The target was aldose 1-epimerase from Coriobacteriales.

Target sequence: MSEIISISSDSLTASIDTMGAQLMSLRKGESEYLWQGDSNWWPRRAPILFPIVGVLKDGKAKSAEGTVSLSRHGLARLNQFEVVEKSNSSVTLQLKSTEETRKSYPYSFELRLIFSVANNTLTQTYEVTNPANVVLPFTLGAHPAFNIPVPGVESTSLDQYCLTFTRSWTSYGPSITDEGLCDYATPQRLIVNSDTLPLSWELIDREKTITLENVPDRRIVLTSNVTANSIESDTEDAITNDVYETHGIQMDFEGFDYLGIWSAAPGCPFVALEPWCGIADTIDTDGIFEHKPGIISLEPKQSITKTLSITVF

Starting minibinder sequence: KKKRFYIVRIVNYEGEDLLLAGRKEDGKWILYIYKIKKRKGRKLTLKYLEKKEAESSSKIALFDLMLKYQ

Co-folded model of the target and the binder:
Amino acid sequence: MSEIISISSDSLTASIDTMGAQLMSLRKGESEYLWQGDSNWWPRRAPILFPIVGVLKDGKAKSAEGTVSLSRHGLARLNQFEVVEKSNSSVTLQLKSTEETRKSYPYSFELRLIFSVANNTLTQTYEVTNPANVVLPFTLGAHPAFNIPVPGVESTSLDQYCLTFTRSWTSYGPSITDEGLCDYATPQRLIVNSDTLPLSWELIDREKTITLENVPDRRIVLTSNVTANSIESDTEDAITNDVYETHGIQMDFEGFDYLGIWSAAPGCPFVALEPWCGIADTIDTDGIFEHKPGIISLEPKQSITKTLSITVF
Amino acid sequence: KKKRFYIVRIVNYEGEDLLLAGRKEDGKWILYIYKIKKRKGRKLTLKYLEKKEAESSSKIALFDLMLKYQ
Repeated sequence: MSEIISISSDSLTASIDTMGAQLMSLRKGESEYLWQGDSNWWPRRAPILFPIVGVLKDGKAKSAEGTVSLSRHGLARLNQFEVVEKSNSSVTLQLKSTEETRKSYPYSFELRLIFSVANNTLTQTYEVTNPANVVLPFTLGAHPAFNIPVPGVESTSLDQYCLTFTRSWTSYGPSITDEGLCDYATPQRLIVNSDTLPLSWELIDREKTITLENVPDRRIVLTSNVTANSIESDTEDAITNDVYETHGIQMDFEGFDYLGIWSAAPGCPFVALEPWCGIADTIDTDGIFEHKPGIISLEPKQSITKTLSITVF
Repeated sequence: KKKRFYIVRIVNYEGEDLLLAGRKEDGKWILYIYKIKKRKGRKLTLKYLEKKEAESSSKIALFDLMLKYQ
């Protein structure tokens, strides 16, 4: 049955729902960084994406072991995980394939989600084990939504926020159709020789889901960029005007080749920042699951891990 | 002289209250470090301690430098 599990460091508390292994809260003191699921906008907060990210064209694909028939984002977020390890600062949740999951995804698998906190950082690790004698094809991803405004920041509009990258770059990624398919014939070029992507409700409304490939060093920082502080120097002491501290979110997602950026509608009080190992089907897919962009092909009896972290400040 | 900072944190580091203030100078991110001498609401009286250059021209390198004081 569903249970909410809390883990803590000295400064950070996270809660996880065993249903879907979903991060439900990420708090520094009284400051809640994670979107809290107001159903007037979007009832989820941080669903786990497995064994697909986004959609399959027509809801299905052929594969070596049979037809894969999955709804958007796959099956993990719809299933109860078992707690297999727990401490004050860490929890490991596990979902194993069943006869029921094999009806829609005809593979055996063992999926673990390992959440831990240290200092102001939450770490989320996927561990996928292939217990079978056939190759296991999958993608996976995260979908955390962060409150706008970021706690402690007076900027209430996404228009006053930006993403910062580790170096200047020119981005690439597909556009998204109304059906949720990736369209590489009309790619997005949203960052041109810049280390910053200004966000806005107009950008979100126009692009729907932004997909950025190969983010430099797989690192981003979200902050507001509109408040300035002035420090006046004299011969001995410096004096400030009113001081407004910078608050934000840093994500590290080495091993995730895609970053999705999404919100439910203009004015929605969150932005989702979504590391993915794969993407939705393309318009021109051949319908073969193993050919999906970003597919991971895990050899029999092997395991793989993917780790992302969220640092709040 | 007045300096403008868009990135500011207040931390307690080794028992001292510090203001960490970042600004870009000549294409480089510079972290200014001040001791907080007096605090009245949002207004602070500061003593300049030192400044340090971030390891790259990216604002993220400034955030990394600031994290060393937390």

All structures and binding outcomes described here were predicted by computation, and none was measured.

## Variant 1: positions 5 and 8

The substitutions p.Phe5Ser and p.Val8Lys, both in the binder's first strand, greatly reduced predicted binding relative to the starting design. Phe5 had rested against target Ile231 and formed a backbone hydrogen bond with Asn229, whereas serine bonded to Thr227 instead. Lys8 kept its backbone bonds to target Thr246 but exchanged valine's packing on Asn229 for a hydrogen bond. The binder's N-terminus also lost its backbone bonds to target Ile231 and Ser233, suggesting that the strand pairing had frayed. The starting design remained the current lead.

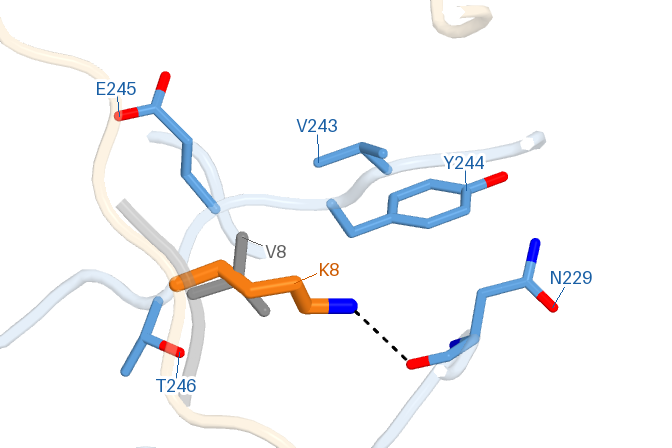
Close-up of p.Val8Lys near target Asn229 and Thr246, with the old side chain in gray, the new one in orange and target residues in blue. These views use one predicted model apiece and draw its polar contacts as dashes; the text goes by what most predictions agree on, which may be fewer bonds.

## Variant 2: positions 58 and 70

Together, p.Ser58Thr and p.Gln70Trp were expected to hurt binding and were set aside. Ser58, in the loop before the binder's helix, had hydrogen-bonded to the backbone of target Phe165 and packed against Thr166. Threonine retained only the packing, perhaps because its extra methyl group misaligned the hydroxyl. At the binder's C-terminus, Trp70 reached target Phe313, where glutamine had only grazed Asn120.

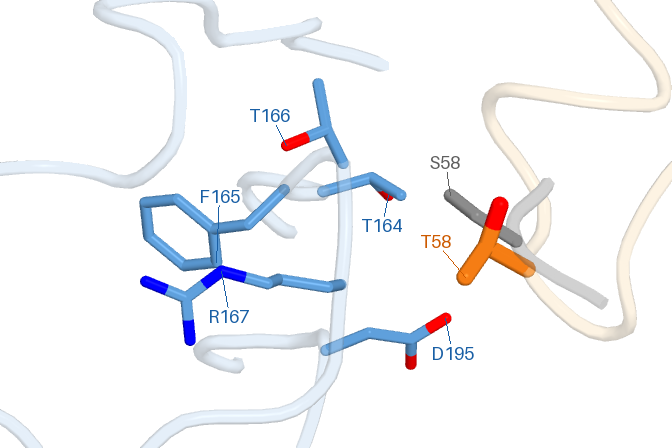
Close-up of p.Ser58Thr with target Phe165 and Thr166.

## Variant 3: positions 1 and 34

Predicted binding was essentially unchanged by p.Lys1Arg and p.Tyr34Asn, so the current lead stood. Arg1 lacked the backbone bond that lysine had made with target Ser233, and Asn34, in the binder's third strand, gave up tyrosine's packing on Ile231 and Ala238. Either these contacts mattered little, or new ones, such as a salt bridge from binder Arg42 to target Glu154, compensated.

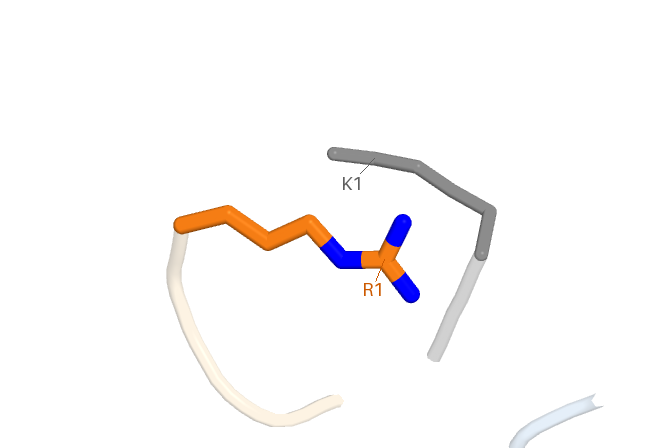
Close-up of p.Lys1Arg, with the old binder laid onto the new pose and no target residue near enough to be drawn.

## Variant 4: positions 21 and 37

The variant carrying p.Ala21Tyr and p.Lys37Glu was less likely to bind, by the model, and was discarded. Tyr21, in the binder's second strand, packed against target Ile231, which alanine had scarcely reached. In the third strand, Glu37 lost lysine's salt bridge to target Asp237, as would be expected of an acid facing another acid. The binder's N-terminal backbone bonds also disappeared, so both charge reversal and crowding by the tyrosine were plausible causes.

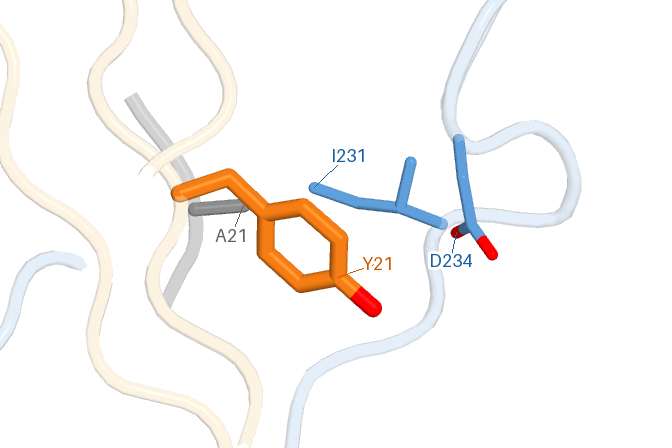
Close-up of p.Ala21Tyr with target Ile231 and Asp234.

## Variant 5: positions 1 and 7

Introducing p.Lys1Gln and p.Ile7Tyr made no appreciable difference to predicted binding, and neither was retained. Gln1 preserved the bond to target Ser233, which involved only backbone atoms. Tyr7, in the binder's first strand, lay against target Thr246 as isoleucine had, so the larger ring found no new partner.

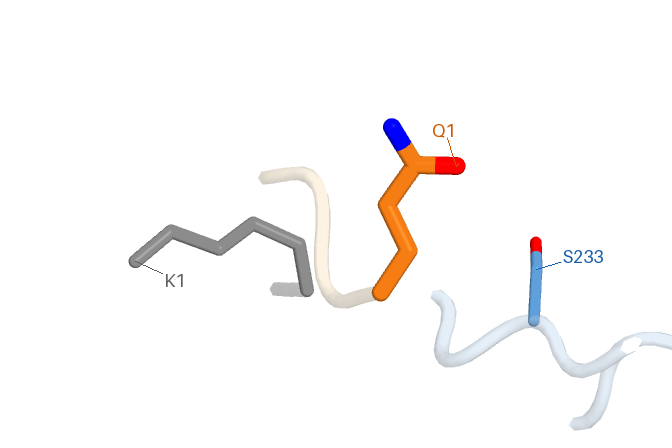
Close-up of p.Lys1Gln with target Ser233.

## Variant 6: positions 60 and 63

Two substitutions in the binder's helix, p.Ile60Val and p.Phe63Ile, improved predicted binding, and this variant became the current lead. Val60 stayed against target Thr164, Phe165, Thr166, Arg219 and Val221, relinquishing only Ile220. Ile63 covered target Val221 and Phe313, as phenylalanine had. Smaller hydrophobic side chains may have seated the helix more comfortably, although their separate effects were not resolved. Elsewhere, binder Arg42 gained a salt bridge to target Asp242.

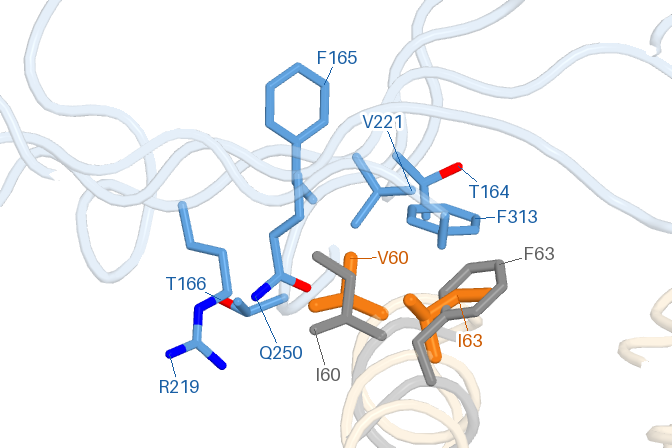
Close-up of p.Ile60Val and p.Phe63Ile with target Thr164, Phe165, Thr166, Arg219, Val221 and Phe313.

## Variant 7: positions 43 and 58

The combination of p.Lys43Gln and p.Ser58Met was expected to reduce affinity sharply and was not kept. Gln43, in the binder's fourth strand, maintained lysine's contact with target Ile239 but not with Asn241. Met58 extended across target Thr166, Arg167 and Asp195, yet had no hydroxyl to bond with the Phe165 backbone. Broader packing was perhaps a poor substitute for that polar anchor.

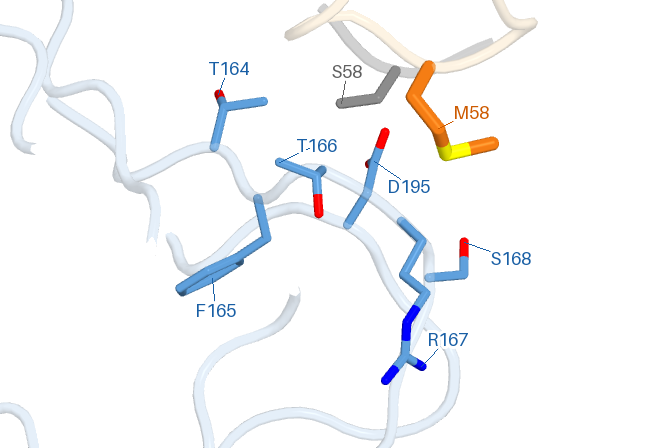
Close-up of p.Ser58Met with target Phe165, Thr166, Arg167 and Asp195.

## Variant 8: positions 8 and 63

With p.Val8His and p.Ile63Leu, predicted binding fell, leaving the current lead in place. His8 kept valine's interactions with target Asn229 and Thr246, and added packing on Val243 and a hydrogen bond to the Tyr244 backbone. Leu63 met the same target residues as isoleucine, Val221 and Phe313. These local contacts did not explain the decline, though binder Arg42 lost its salt bridge to target Asp242.

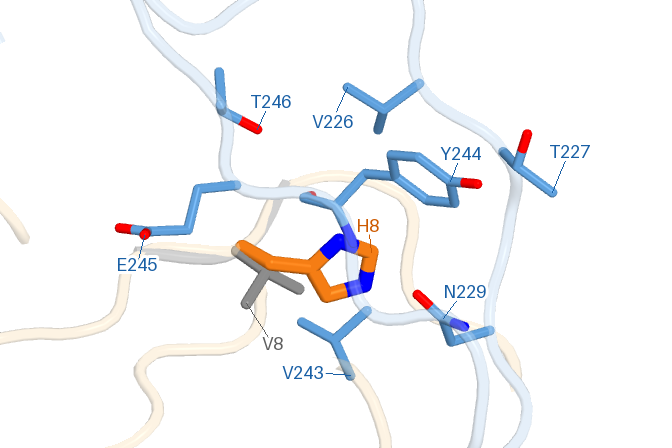
Close-up of p.Val8His with target Asn229, Val243, Tyr244 and Thr246.

## Variant 9: positions 6 and 58

A large drop in predicted binding followed p.Tyr6Ile and p.Ser58Trp, and both were abandoned. In the binder's first strand, Tyr6 had packed against target Ala228, whereas isoleucine merely brushed Thr246. Trp58 made no stable contact with the target, forfeiting serine's interactions with Phe165 and Thr166. The indole was probably too bulky for this site, but the missing tyrosine may also have contributed.

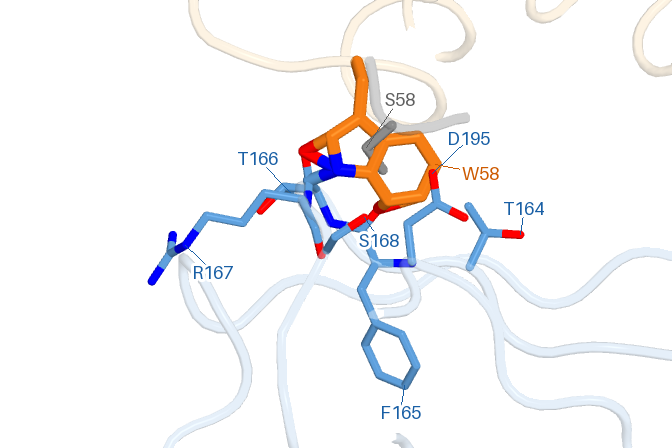
Close-up of p.Ser58Trp with target Phe165 and Thr166.

## Variant 10: positions 1 and 9

The pair p.Lys1Ser and p.Arg9Met was expected to enhance affinity and was carried forward in a new current lead. Ser1 kept the backbone bond to target Ser233. Arg9, in the binder's first strand, had formed a salt bridge with target Glu245 and hydrogen bonds with Thr246 and His247, but had also lain near the like-charged Lys28. Methionine retained only the packing against target Phe313. Relief of repulsion and of the cost of desolvating a charge may have outweighed the lost bonds, although p.Arg9Met was not tested alone.

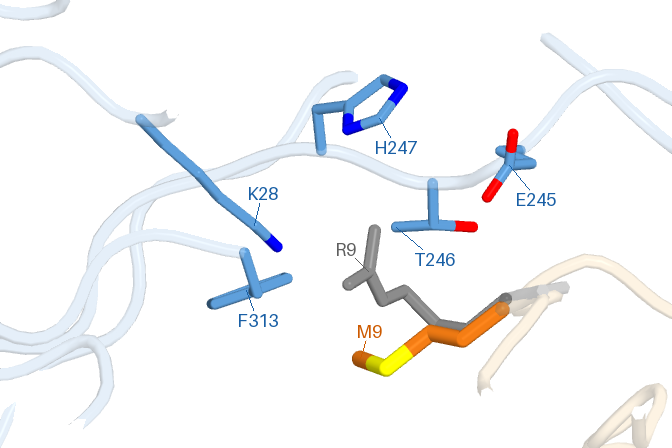
Close-up of p.Arg9Met with target Lys28, Glu245, Thr246, His247 and Phe313.

## Variant 11: positions 42 and 60

By the model, p.Arg42Phe and p.Val60Ala made binding far less likely, and the current lead was retained. In the loop before the binder's fourth strand, Phe42 preserved the backbone bond to target Val243 and packing on Tyr244, but lost arginine's salt bridge to Glu154 and hydrogen bond to Tyr244. Ala60 no longer reached target Arg219 or Val221. Alanine probably underfilled a site that valine and isoleucine had occupied, though the polar losses offered another explanation.

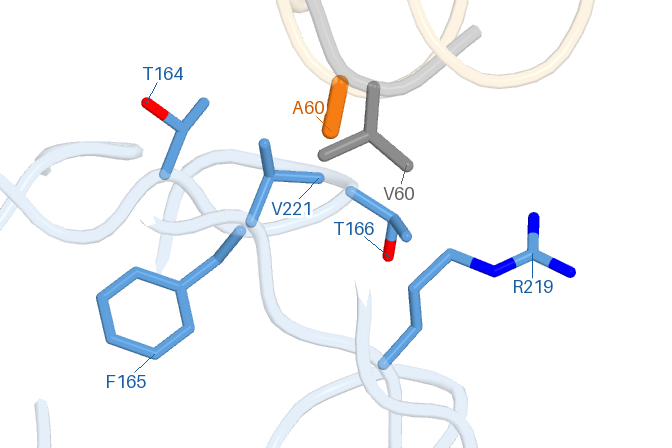
Close-up of p.Val60Ala with target Thr164, Phe165, Thr166, Arg219 and Val221.

## Variant 12: positions 3 and 46

Predicted binding improved with p.Lys3Met and p.Leu46Val, and both entered the current lead. Met3 made the same backbone bond to target Ile231 as lysine. In the binder's fourth strand, Leu46 had packed against target Ile231, whereas valine packed on Ala238 and restored a backbone bond to it seen in the starting design. The β-branched valine, well suited to strands, may have steadied this pairing, but a contribution from methionine could not be excluded.

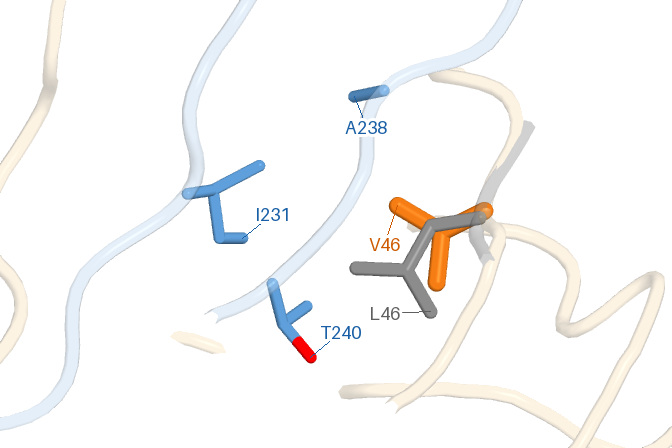
Close-up of p.Leu46Val with target Ile231, Ala238 and Thr240.

## Variant 13: positions 4 and 40

The substitutions p.Arg4Glu and p.Lys40Asn left predicted binding about level and were not adopted. Like arginine, Glu4 in the binder's first strand only skimmed target Ala228, Asn229 and Ser230. Binder position 40, in the third strand, had no lasting target contact before or after. Charge at these peripheral sites therefore appeared to matter little.

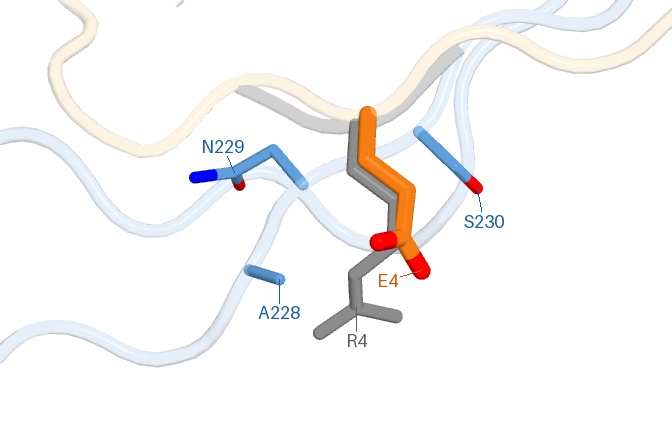
Close-up of p.Arg4Glu with target Ala228, Asn229 and Ser230.

## Variant 14: positions 44 and 58

Combining p.Leu44Trp with p.Ser58Val was expected to hurt binding severely, and the variant was rejected. No reliable bound arrangement emerged, so new contacts could not be assigned. Leu44, in the binder's fourth strand, had paired with target Thr240 through its backbone and packed against Val243, where tryptophan may have been too large. Valine at binder position 58 could not have supplied serine's side-chain bond to target Phe165.

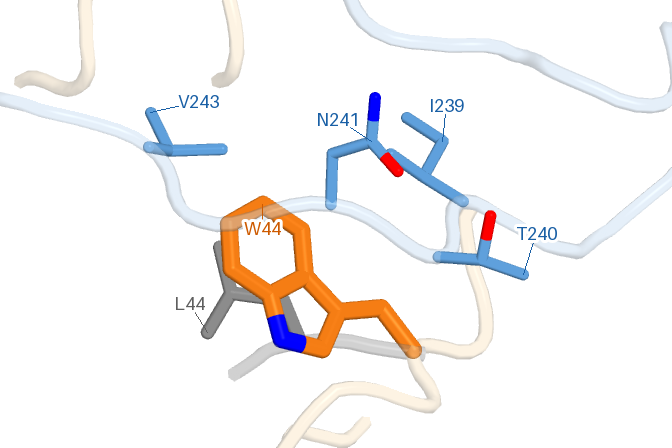
Close-up of p.Leu44Trp with target Ile239, Thr240, Asn241 and Val243.

## Design preferences of the target

Variant 12 was the best design overall, with a confidently modelled interface and predicted binding far above that of the starting design. It carried p.Lys1Ser, p.Lys3Met, p.Arg9Met, p.Leu46Val, p.Ile60Val and p.Phe63Ile.

Final sequence: SKMRFYIVMIVNYEGEDLLLAGRKEDGKWILYIYKIKKRKGRKLTVKYLEKKEAESSSKVALIDLMLKYQ

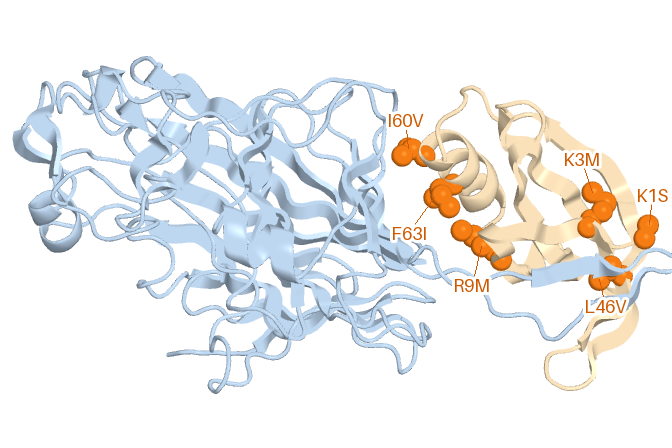
The final complex, with the target in pale blue, the binder in pale orange and side chains that differ from the start as orange spheres.

Because substitutions came in pairs, preferences at single positions remained inferences. The predictions favored backbone pairing of the binder's first strand with target Asn229, Ile231 and Thr246, and of its fourth strand with Ala238 and Thr240. Hydrophobic side chains supported these pairings, namely binder Phe5, Val8, Leu44 and Val46. Facing target Phe313 and nearby Lys28, neutral methionine appeared preferable to arginine at binder position 9.

On the binder's helix, the predictions favored compact, branched side chains, with Val60 against target Thr164 to Thr166 and Val221, and Ile63 against Phe313. Just before the helix they favored the small, hydrogen-bonding Ser58, since every variant replacing it fared worse. The best design also kept basic side chains at binder positions 37 and 42, near acidic target residues, and a salt bridge from binder Asp64 to target Arg219.

Binder positions 1, 4, 7, 34 and 40 appeared tolerant. The predictions argued against larger side chains at binder positions 8, 21, 44 and 58, a small polar residue at 5, an acid at 37, and alanine at 60.